Designing a minibinder against a heme oxygenase

The target is the heme oxygenase of Marivivens niveibacter, or possibly one domain of it: MFDPFLNDPDSNLGWYLAAQRAGLSALFRDQKPEQALCAELVPDLIDRLDHDLQQMGRRSYAVVTPGPIDPVACDYLVLGSRLGTEVIRRKLFASAERKTVPSYFQTVSDTNLWREHCAILDQIDPTTARARTIIKDVRRGFRIFETAAQSQQD

The starting design is a 92-residue minibinder: DRDRDRDRDRDRDEFEILEALNQLDDLRGQVNFVMAKAAGKPPSPRLARLLIQLLKAMMRANSLEDGDDVDELKEAIEAAQDVIDKVEKEAQ

Modelled complex:
């Protein structure tokens, strides 16, 4: 869904960042923050995105939320997105001057969060309604980011 | 020439890490596509187990993104690919 940015970063960086901000905001809008591992990470990412967008003179538009998303599914989506963020950082910004790298790409990985997430996943019984909810909500979270990507196009 | 070989090996390793991370992200998209096709149906217990295993495999690969061992990262990606293949068969 973000191939246009990967193929032409200079033209699509603002769109990419606006979509990330809208998606993260919608994903956590109806959450009780203390129930997710990423409860502190997401506000930090949004602050960084807001700073980057302000420097670019670009707005991010809110998207309609589908309702509550299971905290484990939210954590999966946020932590998984850090893989894509690290790929982008290595490809586009590895040798860039630090001040020219968008703040969103400068976050340090917290290996404890992924370890804790794996431990939580190990405890989930796949035959339960909770496991089915988590899987459904990972899909719903991908839909939130697809909607965000479509809605931020100029 | 030794410096040239080291530079080439370093560049190749970085390219291989980037390709592996792109592949893992691509596999995540394939799972999402399968789940979207099955919209309106809860996953079977076997499919649910496989999807939880996939989430875990993708998180394990994240811990290897720093490139400490390219072979270990590639092994984690292969493990995720095996789970994807089982998910696709189960979802048919």
């Amino acid at each position: 869904m973000f191939d246009p940015f990967l193929n032409d970063p200079d033209s699509n960086l603002g769109w990419y960042l606006a979509a990330q901000r809208a998606g993260l905001s919608a994903l956590f809008r109806d959450q009780k923050p203390e129930q997710a591992l990423c409860a502190e990470l997401v506000p930090d990412l949004i602050d960084r995105l807001d700073h980057d967008l302000q420097q670019m003179g670009r707005r991010s538009y809110a998207v309609v939320t589908p309702g509550p998303i299971d905290p484990v599914a939210c954590d999966y989506l946020v932590l998984g997105s850090r893989l894509g963020t690290e790929v982008i950082r290595r490809k586009l910004f590895a040798s860039a001057e630090r001040k020219t790298v968008p703040s969103y790409f400068q976050t340090v990985s917290d290996t404890n969060l992924w370890r804790e997430h794996c431990a939580i996943l190990d405890q989930i019984d796949p035959t339960t309604a909770r496991a089915r909810t988590i899987i459904k909500d990972v899909r719903r979270g991908f839909r939130i980011f697809e909607t965000a990507a479509q809605s931020q196009q100029d | 020439d030794r410096d040239r070989d080291r530079d080439r090996d370093r560049d190749r390793d970085e390219f291989e890490i980037l390709e592996a991370l792109n592949q893992l992200d691509d596999l995540r998209g394939q799972v999402n596509f399968v789940m979207a096709k099955a919209a309106g149906k809860p996953p079977s217990p076997r499919l649910a187990r496989l999807l939880i295993q996939l989430l875990k495999a993708m998180m394990r690969a994240n811990s290897l993104e720093d490139g400490d061992d390219v072979d270990e990262l590639k092994e984690a990606i292969e493990a995720a690919q095996d789970v994807i293949d089982k998910v696709e068969k189960e979802a048919q």

The site is mostly helical. It includes the target's nonpolar Leu83, Trp114, Leu121, Ile135 and Phe142, along with Tyr76, charged residues such as Glu86, Asp122 and Arg139, and a loop carrying Pro126. The binder meets it mainly with its first two helices. Every structure here is modelled, and every verdict on binding is a prediction rather than a measurement.

1. What does p.Arg49Ala do in the binder's second helix? The calculation disfavors it. Alanine still rests against the target's Pro126, as arginine does, but elsewhere the binder's Arg28 loses its hold on Gly80 and its Glu65 stops packing against Glu86. Shortening this side chain may shift how the whole binder sits.

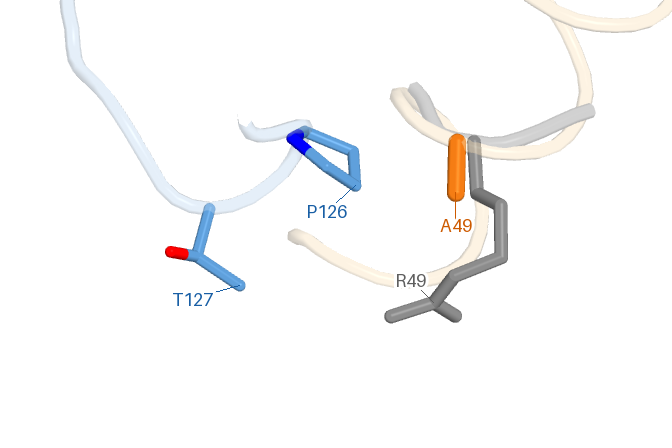
The p.Arg49Ala mutation beside the target's Pro126 and Thr127, with the old side chain gray, the new one orange and target residues blue. Each close-up shows one of several predicted models, with close polar atoms joined by dashes; the text counts only contacts that most of the models share.

2. How does p.Arg49Val fare at the same position? It is strongly disfavored, and the model cannot place this candidate on the target with confidence. Both replacements remove arginine's reach and charge, and valine's branched side chain also suits helices poorly, which may add to the cost. The starting design remains the running best.

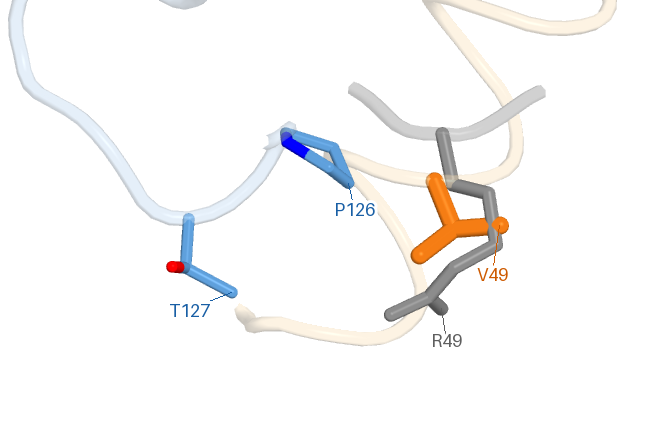
The p.Arg49Val mutation near the target's Pro126 and Thr127.

3. What follows from p.Met35Phe, in the first helix? The calculation strongly favors it, making it the running best. Methionine lies against the target's Ile135 and Arg139, whereas phenylalanine reaches Ile135, Val138 and Phe142. The backbone hydrogen bond to Arg139 passes to the binder's Ala36. A broad, rigid ring probably covers this nonpolar patch better than a flexible chain.

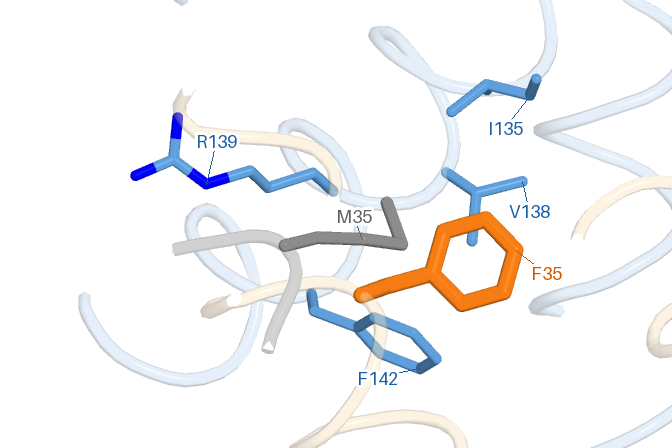
The p.Met35Phe mutation with the target's Ile135, Val138, Arg139 and Phe142.

4. What happens when p.Met58Asp puts an acid in the second helix? The prediction is essentially unchanged, so Met58 stays. Both side chains lie against the target's Tyr76, and aspartate adds a hydrogen bond to it. That bond may only repay the cost of drawing a charged group out of water.

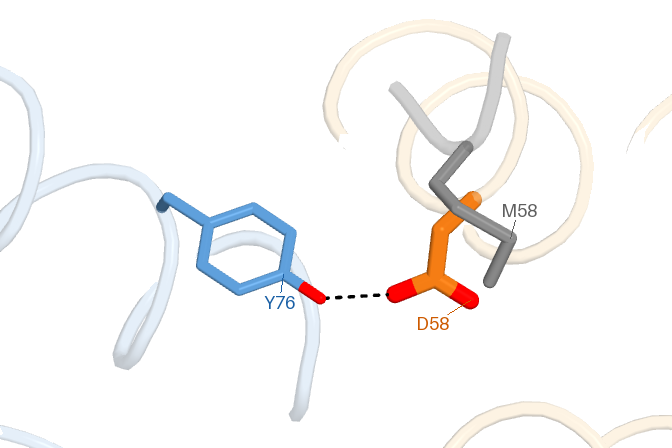
The p.Met58Asp mutation next to the target's Tyr76.

5. How do p.Ala48Gln, p.Lys56Arg and p.Glu65Met act together in the second helix? This candidate is favored, and all three are carried forward into the running best. Where alanine only grazes the target, Gln48 hydrogen-bonds to the backbone of Pro126 and Thr128 and packs against Pro126, Arg132 and Ile135. Arg56 keeps lysine's packing while adding a salt bridge to Asp122 and bonds to the backbone of Leu121, Asp122 and Ile124. Met65 replaces a loosely engaged acid and settles against Leu83, Glu86 and Trp114. Each change is chemically plausible, but none can be credited alone.

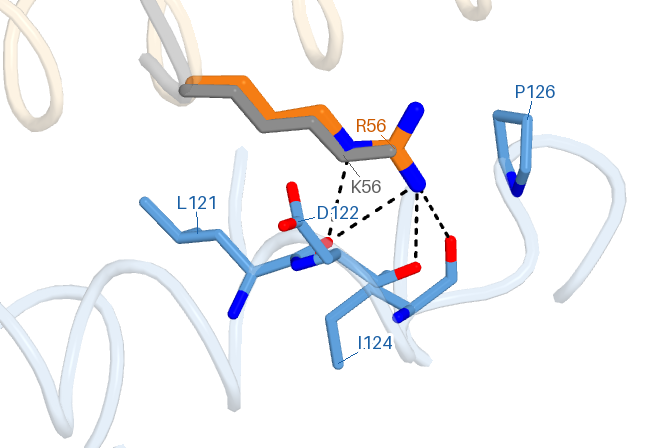
The p.Lys56Arg mutation with the target's Leu121, Asp122, Ile124 and Pro126.

6. What comes of p.Pro43Met, in the loop between the first two helices? The calculation is indifferent, and proline stays. It has no lasting contact with the target, and methionine merely brushes Ile135, probably too little to matter.

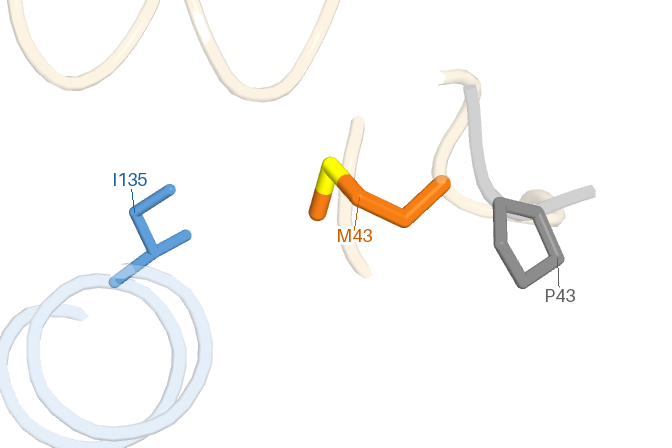
The p.Pro43Met mutation near the target's Ile135.

7. What is the effect of shortening an amide with p.Gln48Asn? The outcome hardly moves, and Gln48 is retained. Asparagine keeps only the contact with the target's Ile135, giving up both backbone hydrogen bonds. Those bonds therefore seem dispensable to the gain from the three mutations made together.

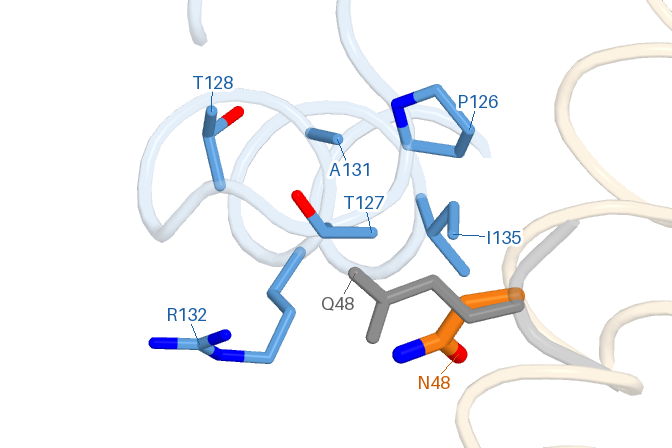
The p.Gln48Asn mutation with the target's Pro126, Thr128, Arg132 and Ile135.

8. What about reversing a charge in the third helix with p.Glu88Lys? It is neither favored nor disfavored, and is left behind. Neither side chain stays in touch with the target. The binder's Asn32 loses its hydrogen bond to Glu146, at no evident cost.

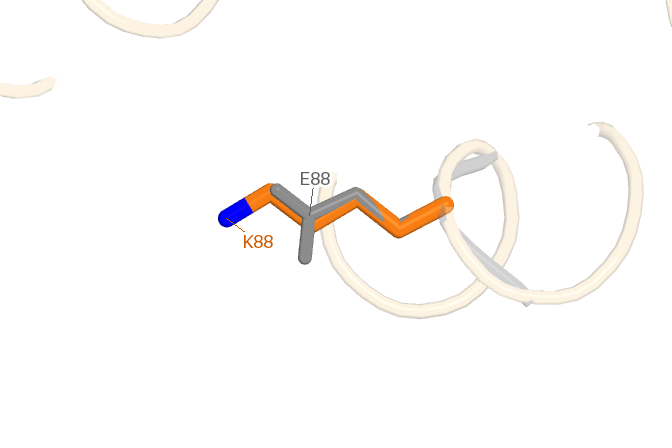
The p.Glu88Lys mutation, with no target residue close enough to draw.

9. How does a candidate combining p.Leu18Arg and p.Leu21Met in the first helix with p.Leu55Phe in the second perform? It is disfavored, so the running best stands. Arg18 only skims the target's Arg90, where leucine packs, and brings like charges near each other. Met21 trades Leu83 for Glu86 and Val87, while Phe55 adds Ile134 and Ile135 to leucine's partners. Hydrogen bonds from the binder's Asn22 to Lys91 and from its Arg28 to Gly80 disappear. The first helix may be displaced, though no single mutation can be blamed.

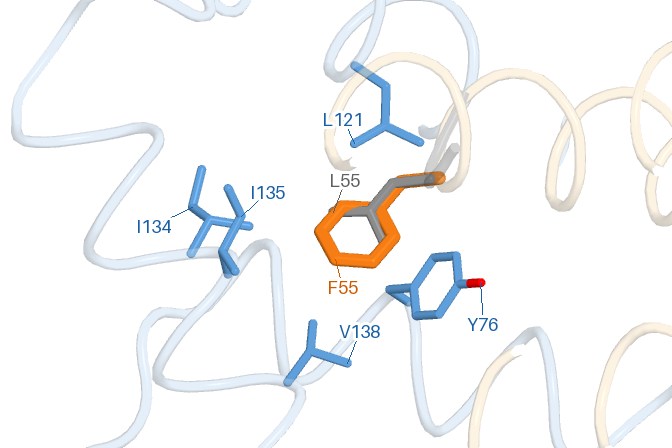
The p.Leu55Phe mutation among the target's Tyr76, Leu121, Ile134, Ile135 and Val138.

10. What does adding a hydroxyl through p.Phe35Tyr change? Very little, by the calculation, and Phe35 remains. Both rings sit on the target's Ile135 and Val138, although the binder's Ala39 now loses contact with Arg139. The shared ring seems to be what counts.

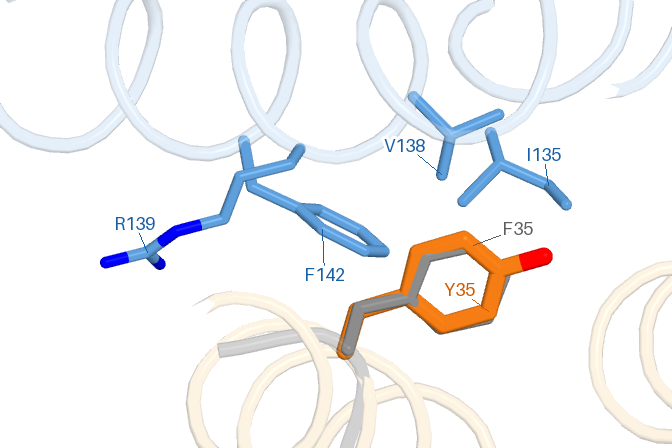
The p.Phe35Tyr mutation with the target's Ile135, Val138, Arg139 and Phe142.

11. How is p.Asn32Lys, in the first helix, judged? It comes out level with the running best and is not adopted. Lysine still lies against the target's Phe142 and exchanges asparagine's hydrogen bond to Glu146 for a salt bridge. Competition from water may leave the two interactions worth about the same.

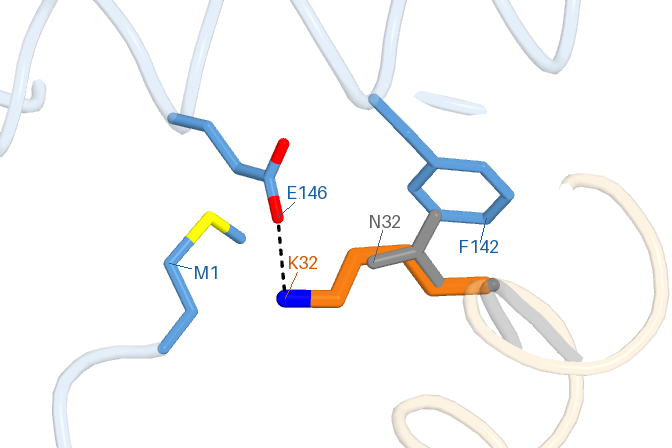
The p.Asn32Lys mutation with the target's Met1, Phe142 and Glu146.

12. What results from p.Phe35Trp together with p.Arg60Asn in the second helix and p.Asp66Thr just beyond it? The calculation shows no real preference, and none is kept. Tryptophan extends the ring's contacts to the target's Arg139 and Phe142 and bonds to the backbone of Ile135. Asn60 gives up arginine's salt bridge with Asp122, while position 66 remains only lightly engaged. A gain and a loss may cancel, or each may be small.

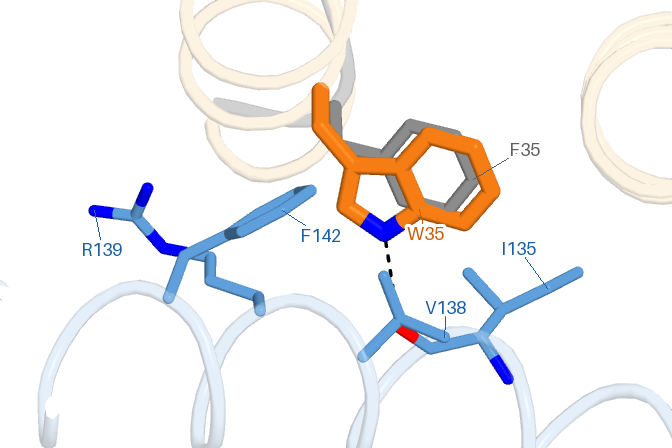
The p.Phe35Trp mutation with the target's Ile135, Val138, Arg139 and Phe142.

13. Where do p.Leu18Ile, p.Ala36Phe and p.Ala39Leu, all in the first helix, lead? The predicted result is much the same, leaving the running best in place. Ile18 meets the target's Arg90 as leucine does. Phe36 packs against Arg139, which alanine scarcely reaches, and Leu39 spreads from Arg139 to Ile135 and Lys136. Covering mostly flexible, charged side chains may offer little reward.

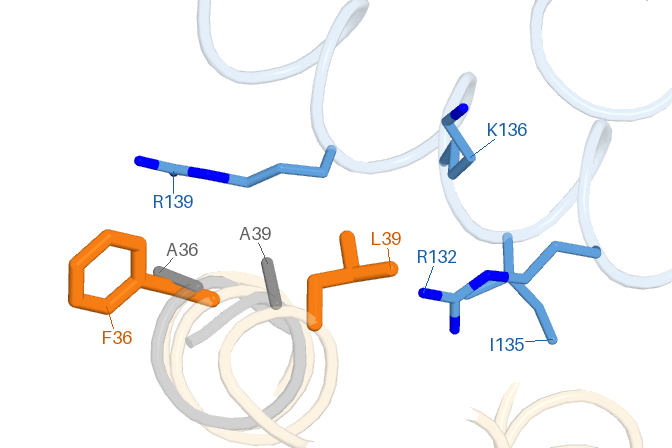
The p.Ala36Phe and p.Ala39Leu mutations near the target's Arg132, Ile135, Lys136 and Arg139.

14. How does p.Asn32His compare? The calculation finds little to choose between them, so asparagine stays. Histidine preserves the contact with the target's Phe142 and the hydrogen bond to Glu146, and also reaches Met1. This position appears to accept varied polar side chains.

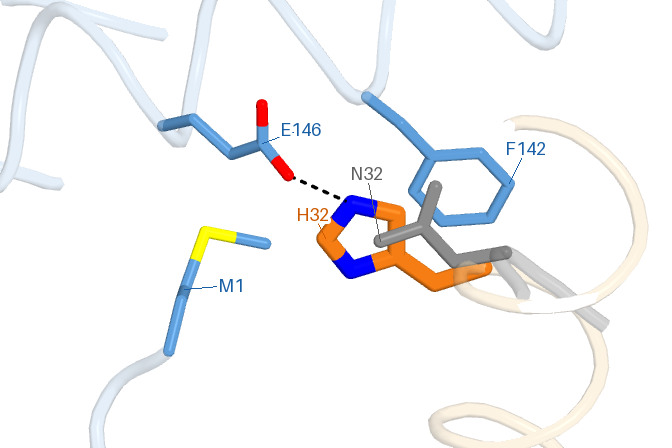
The p.Asn32His mutation with the target's Met1, Phe142 and Glu146.

15. What happens with p.Val31Asn, in the first helix? It is neutral in the calculation and is not kept. Valine packs against the target's Phe142, whereas asparagine hydrogen-bonds to Tyr76, and several other contacts along the helix rearrange. The polar bond may roughly offset the lost packing.

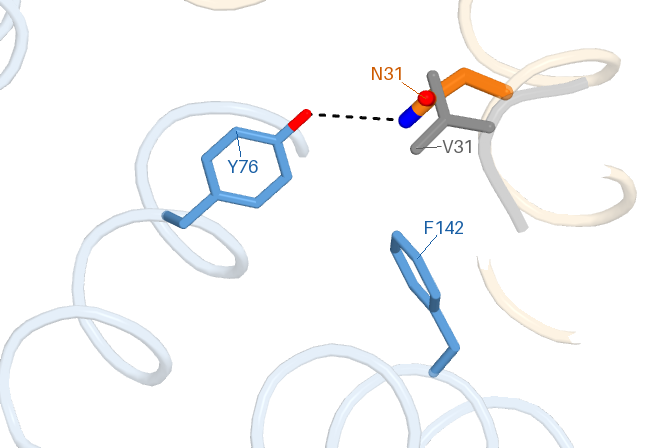
The p.Val31Asn mutation with the target's Tyr76 and Phe142.

The best design overall is candidate 5, carrying p.Met35Phe, p.Ala48Gln, p.Lys56Arg and p.Glu65Met. The calculation strongly favors it over the start and models its interface with confidence. Its sequence is: DRDRDRDRDRDRDEFEILEALNQLDDLRGQVNFVFAKAAGKPPSPRLQRLLIQLLRAMMRANSLMDGDDVDELKEAIEAAQDVIDKVEKEAQ

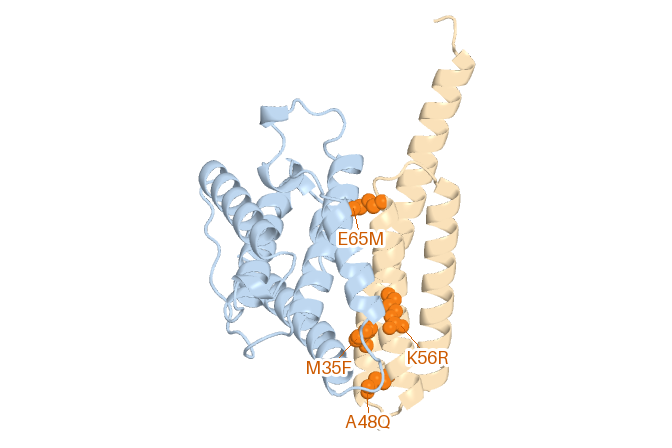
The final complex, with the target pale blue, the binder pale orange and side chains that differ from the start as orange spheres.

What does this target want from a binder? The predictions most clearly favor an aromatic ring at binder position 35, over the target's Ile135 and Val138, and keeping arginine at 49, beside Pro126. As a group, they also favor an amide at 48, arginine at 56 facing Asp122 and nearby backbone, and methionine at 65 against Leu83 and Trp114. The binder's Leu51, Ile52, Leu55 and Met59 supply much of the remaining modelled nonpolar packing.

Binder positions 31, 32 and 58 tolerate the polar alternatives tried, while the changes at 43 and 88 and extra bulk near the target's Arg139 bring no predicted gain. The predictions argue against alanine or valine at 49, and against combining Arg18, Met21 and Phe55.